Researcher: The target is an AlpA family phage regulatory protein from Acidovorax: MNHSPAFEGTLINRKTVQELTHKCPASIHNALNAKGPYFDPDFPRPIKLGMGRGNYWIEEEVRVWLAKQVALSRQPLRKGGAHN

The starting antibody Fv, numbered sequentially along each chain, is: VH: DVQLQESGPSLVKPSQTLSLTCSVTGDSITSDGWSWIRKFPGNRLEYMGYVSQRGGTYYNPSLKSRISITRDTSKNQYYLDLNSVTTEDTATYYCANDDLDYWGQGTLVTVSA VL: DIVLTQSPATLSVTPGNSVSLSCRASQSVDDELHWYQQKSHESPRLLIKYASERDSGIPSRFSGSGSGTDFTLSINSVETEDFGMYFCQQDFDDPETFGGGTKLEIK

Modeller: All structures and binding changes here are computed predictions, not lab measurements.

Researcher: The first mutant is heavy Q53Y/light D93E. The glutamine hydrogen-bonds to target T16 and the N13 backbone; the aspartate rests against A26. Is predicted binding better, worse or the same?

Modeller: Far worse. No reliable pose emerges. Losing the glutamine's hydrogen bonds may matter, but the substitutions aren't separated.

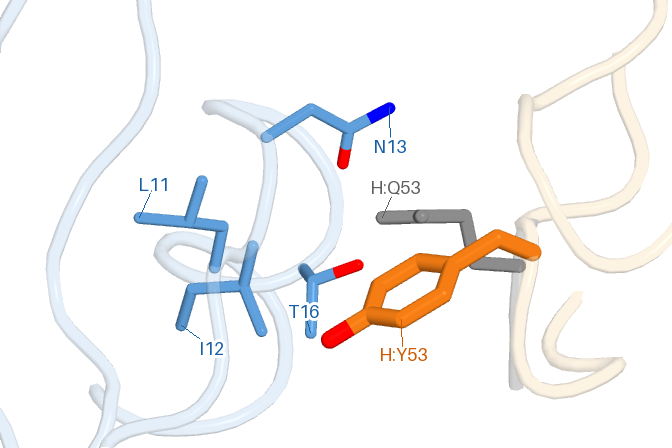
Heavy Q53Y overlaid on the earlier pose near target N13 and T16, with the old side chain gray, the new orange and target residues blue. These views use one predicted model apiece and draw its polar contacts as dashes; the text follows the consensus of the predictions, so the two can differ.

Researcher: Take heavy D98N/light D30A. The first aspartate hydrogen-bonds to target N13 and K15; the second grazes N33. Would you expect a looser hold?

Modeller: No, a tighter one, so this becomes the baseline. Heavy N98 retains the N13 bond and lies against K15, light A30 makes no steady contact, and heavy D32 gains a bond to N13. Shedding negative charge may suit this acidic binding site.

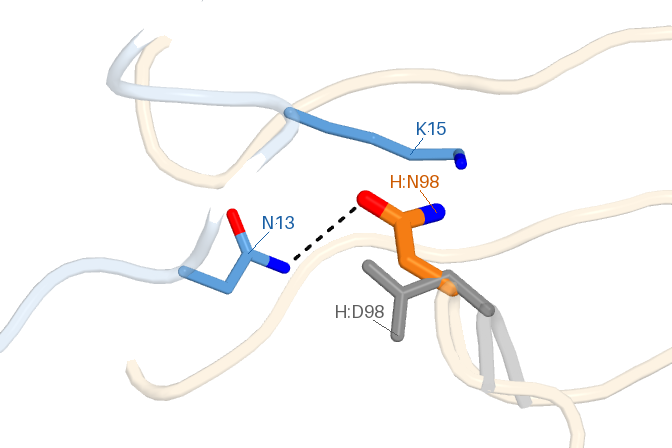
Heavy D98N with target N13 and K15.

Researcher: In light K49Y/D91W, the lysine bonds to target G52's backbone, and the aspartate salt-bridges R14 and R53. Predicted improvement or liability?

Modeller: A severe liability. Both rings find contacts, but the G52 bond and both bridges disappear. Packing probably cannot replace charge pairing with those arginines.

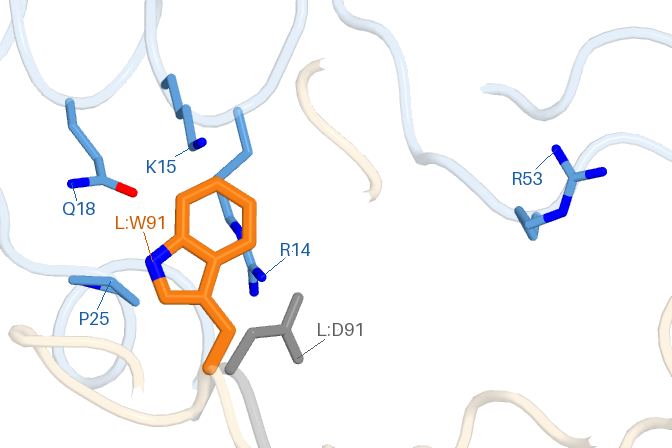
Light D91W with target R14, K15 and R53.

Researcher: Light Y50F/F92Q/D94T changes a tyrosine bonded to target R53 and N55, a phenylalanine against A26 and H29, and an aspartate against P25. Claim: it binds about like the baseline. True or false?

Modeller: False; predicted binding is far worse, without a dependable pose. The lost hydroxyl or the lost ring at 92 could be responsible.

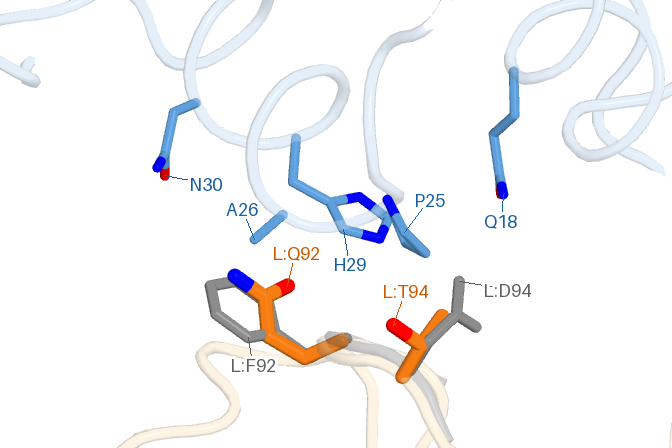
Light F92Q/D94T overlaid on the earlier pose near target P25, A26 and H29.

Researcher: Consider heavy N98D/light F92M/E96Y. The asparagine contacts target N13 and K15, the phenylalanine A26 and H29, and the glutamate salt-bridges K15. How does the modelled bound state respond?

Modeller: It is greatly destabilised. Heavy D98 and light M92 preserve their contacts, while light Y96 hydrogen-bonds to R14 and K15. Giving up the salt bridge is one plausible cost.

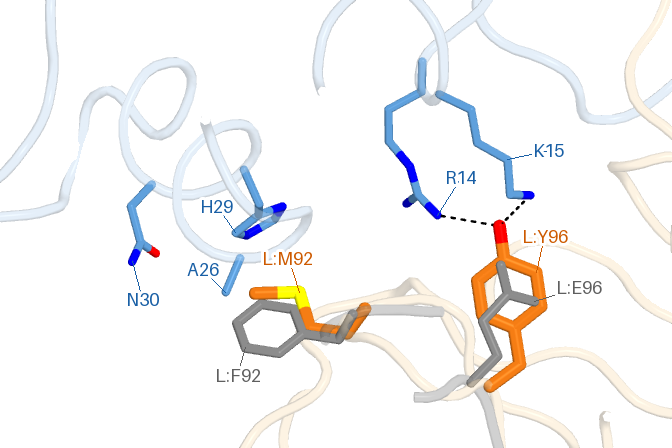
Light F92M/E96Y with target R14, K15, A26 and H29.

Researcher: In heavy G33D/L100Q, the original residues only brush target N13 and R53, respectively. Better, worse or the same in the prediction?

Modeller: Worse. Heavy Q100 remains peripheral. Heavy D33 bonds to N13, but heavy D32 and Q53 lose their bonds to it, suggesting that the added side chain displaces its neighbours.

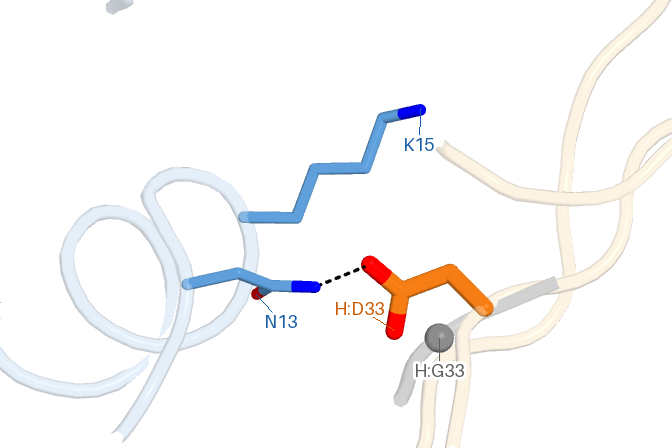
Heavy G33D with target N13 and K15.

Researcher: Next is heavy S52T/R54L/D99E. The serine bonds to target E19, the arginine pairs with E59 but sits near positive R63, and the aspartate contacts R53. Would you expect the hold to loosen?

Modeller: No, it is predicted to tighten, giving a new baseline. Heavy T52 keeps the E19 bond and adds packing, L54 nestles against target T16, E19 and L20, and heavy E99 reaches N13. Nonpolar packing, relief of repulsion and longer reach could each contribute.

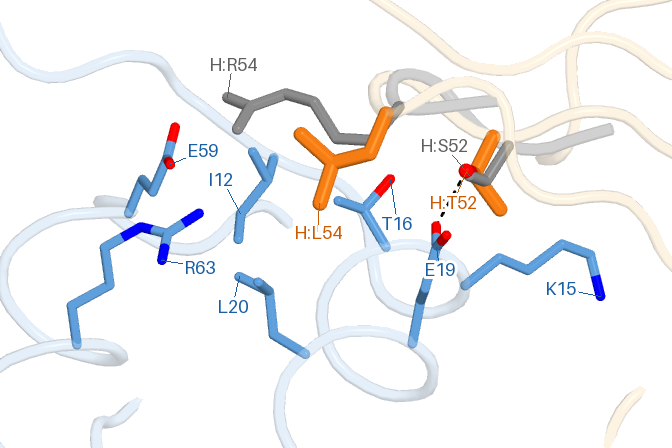
Heavy S52T/R54L with target T16, E19, L20, E59 and R63.

Researcher: Heavy G56A/N98G alters a glycine whose backbone bonds to target E19, and the asparagine at N13 and K15. Does the prediction show improvement or a liability?

Modeller: A major liability. Heavy A56 touches E19 without that bond, and heavy G98 offers only a backbone bond to K15. Heavy E99 also releases N13, so the polar network probably weakens.

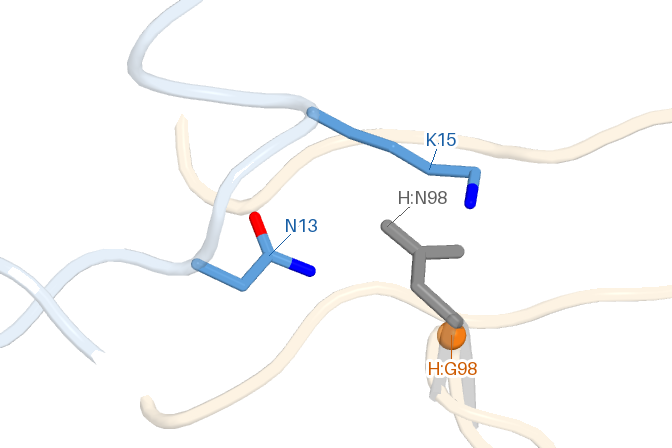
Heavy N98G with target N13 and K15.

Researcher: Heavy Y50V/G56H replaces the ring against target K15 and that same glycine at E19. Claim: binding stays about equal. True or false?

Modeller: False; it is predicted to be much weaker, and the pose is uncertain. Valine may leave K15 uncovered, and histidine may crowd E19.

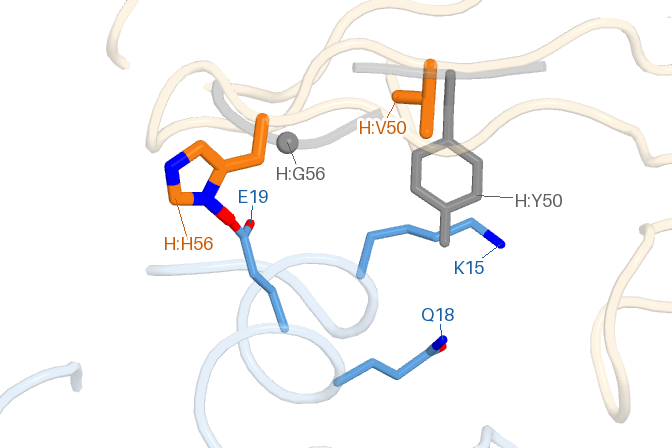
Heavy Y50V/G56H with target K15, Q18 and E19.

Researcher: In heavy T52R/N98D, the threonine contacts target K15, T16 and E19, and the asparagine N13 and K15. What happens to the modelled complex?

Modeller: It is strongly destabilised. Heavy D98 salt-bridges K15, but heavy R52 lacks the E19 hydrogen bond and the pose shifts. Arginine may be too large here.

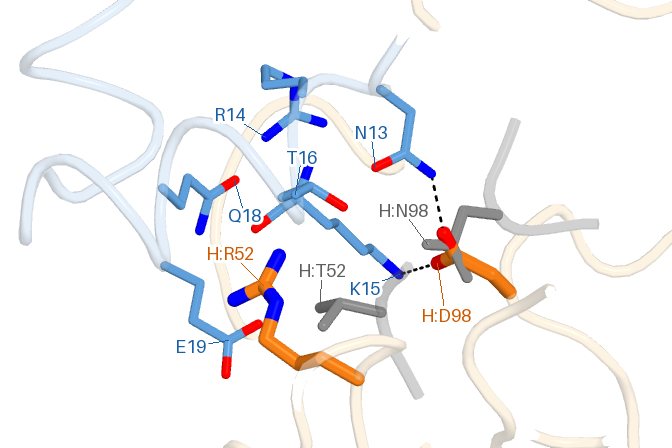
Heavy T52R/N98D with target N13, K15, T16 and E19.

Researcher: Heavy N98D/E99D restores two starting residues. Both current side chains bond to target N13. Is predicted binding better, worse or unchanged?

Modeller: Worse, despite a salt bridge from heavy D98 to K15. The shorter heavy D99 loses N13. This suggests the asparagine and glutamate pair is useful, without showing which matters more.

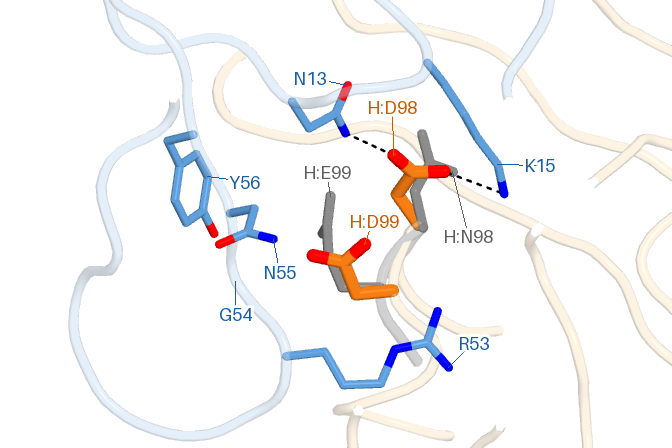
Heavy N98D/E99D with target N13, K15 and R53.

Researcher: Heavy S31F/light D94S changes a serine skimming target Y56 and the aspartate against P25. Should the hold loosen?

Modeller: No, the predicted hold is about the same, and the baseline stays. Heavy F31 finds no lasting contact and light S94 only grazes P25, so neither original side chain seems essential.

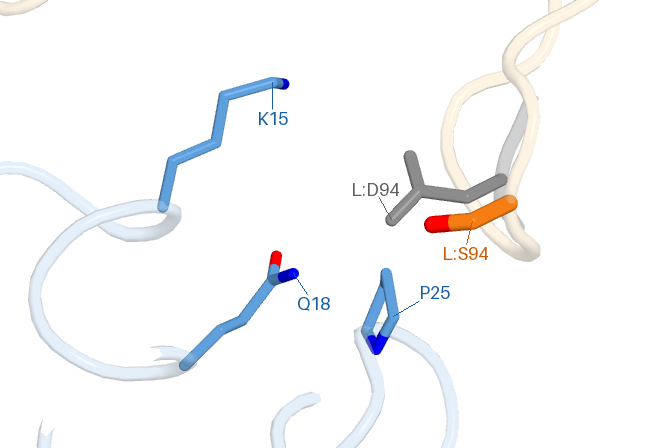
Light D94S with target K15, Q18 and P25.

Researcher: In heavy G33M/light A30L, the glycine lies just beside target N13, and the alanine now rests on H29. Predicted gain or liability?

Modeller: A large liability. Light L30 scarcely reaches H29. Heavy M33 presses against N13 and K15 while heavy D32, T52 and Q53 lose contacts, again suggesting crowding.

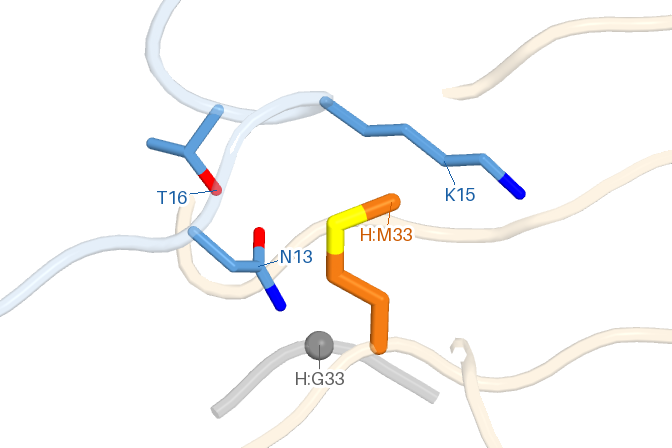
Heavy G33M with target N13, K15 and T16.

Researcher: Take heavy L54Y/light H34E/D91E. The leucine covers target T16, E19 and L20, the histidine touches R53, and the aspartate bridges R14 and R53. Claim: binding is about equal. True or false?

Modeller: False; it is predicted to be far worse. Heavy Y54 bonds to E59 but leaves E19 and L20. Neither light-chain glutamate holds R53, so acidity alone seems insufficient there.

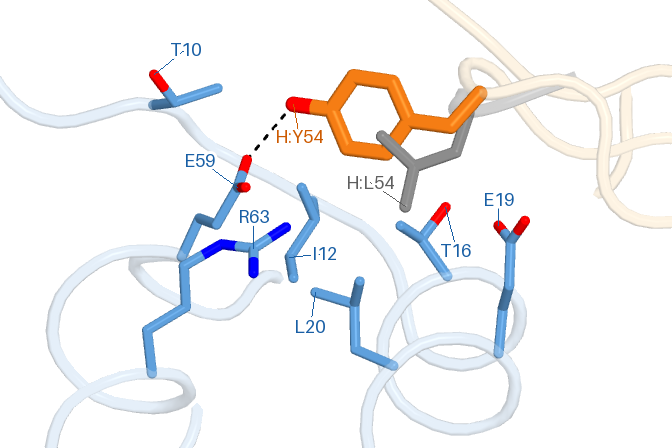
Heavy L54Y with target T16, E19, L20 and E59.

Researcher: Heavy G33S/light D91E revisits the glycine near target N13 and the aspartate pairing with R14 and R53. What is the predicted effect on the bound state?

Modeller: It is destabilised. Heavy S33 bonds to N13 while heavy N98 lets go, the pose moves, and light E91 forms neither salt bridge. Both sites may be sensitive to extra length.

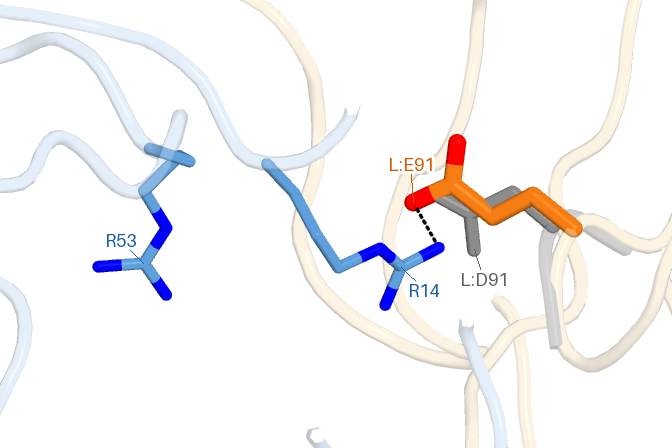
Light D91E with target R14 and R53.

Researcher: Heavy L54F/G56A changes the leucine on target T16, E19 and L20, and the glycine bonded to E19. Better, worse or the same, as modelled?

Modeller: Worse. Heavy F54 keeps the leucine's contacts and adds E59, but heavy A56 again lacks the backbone bond. That may be the cost, though the ring could contribute.

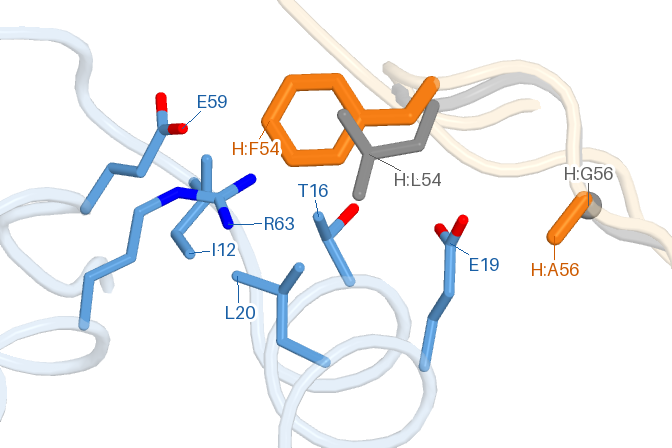
Heavy L54F/G56A with target T16, E19, L20 and E59.

Researcher: Light D93E/D94E lengthens two aspartates, the first now grazing target P25 and the second resting on it. Would you expect a looser hold?

Modeller: No, a tighter one, and this becomes the baseline. Light E93 has no stable contact, while E94 keeps P25 and hydrogen-bonds to Q18, the likelier source of the gain. Tolerance of light D93E here also points to heavy Q53Y as the first mutant's problem.

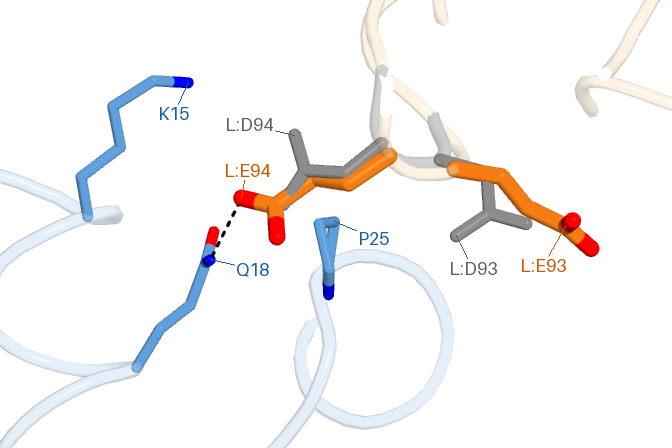
Light D93E/D94E with target K15, Q18 and P25.

Researcher: Light H34Q/D91Y replaces the histidine against target R53 and the aspartate bridging R14 and R53. Predicted improvement or liability?

Modeller: A serious liability. Light Q34 loses contact, and Y91 retains only a backbone bond to R14. Heavy D101 also releases target G52 and R53, suggesting that this loop loses its anchoring.

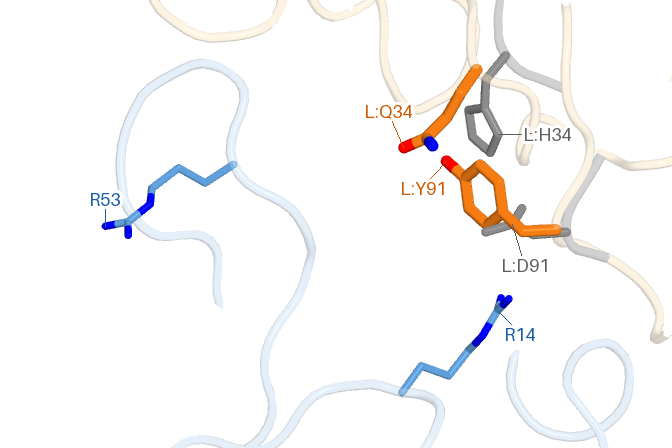
Light H34Q/D91Y with target R14 and R53.

Researcher: Which design is best overall?

Modeller: The one carrying heavy S52T/R54L/D98N/D99E and light D30A/D93E/D94E. Its interface is confidently modelled, and its predicted binding is far better than at the start: VH: DVQLQESGPSLVKPSQTLSLTCSVTGDSITSDGWSWIRKFPGNRLEYMGYVTQLGGTYYNPSLKSRISITRDTSKNQYYLDLNSVTTEDTATYYCANNELDYWGQGTLVTVSA VL: DIVLTQSPATLSVTPGNSVSLSCRASQSVADELHWYQQKSHESPRLLIKYASERDSGIPSRFSGSGSGTDFTLSINSVETEDFGMYFCQQDFEEPETFGGGTKLEIK

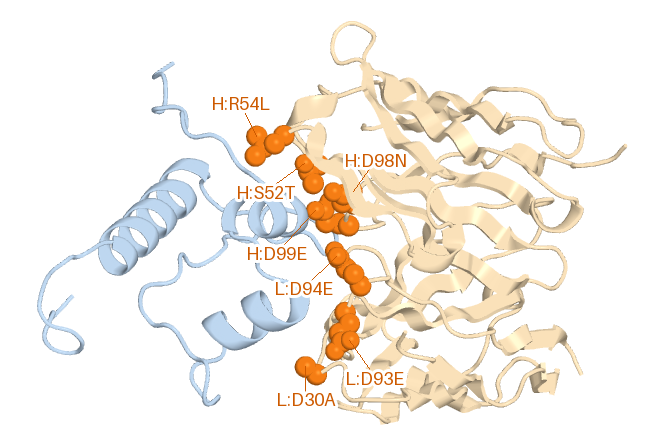
The final complex, with the target pale blue, the binder pale orange and side chains that differ from the start as orange spheres.

Researcher: What does this target want from a binder?

Modeller: The predictions favor precisely placed acids at its basic residues: light D91 between target R14 and R53, and light E96 at K15. Light H34, Y36, K49, Y50 and Q89 further enclose R53.

Around target N13, they favor polar side chains at heavy D32, Q53, N98 and E99. The helical face carrying K15, T16, E19 and L20 suits packing by heavy Y50, T52 and L54. Light F92 covers target A26 and H29, and light E94 has the length to reach Q18.

They disfavor replacing light D91, even with glutamate, adding side chains at heavy G33 or G56, and putting bulky residues at heavy 52 to 54. Every mutant combines substitutions, so these individual preferences remain inferences.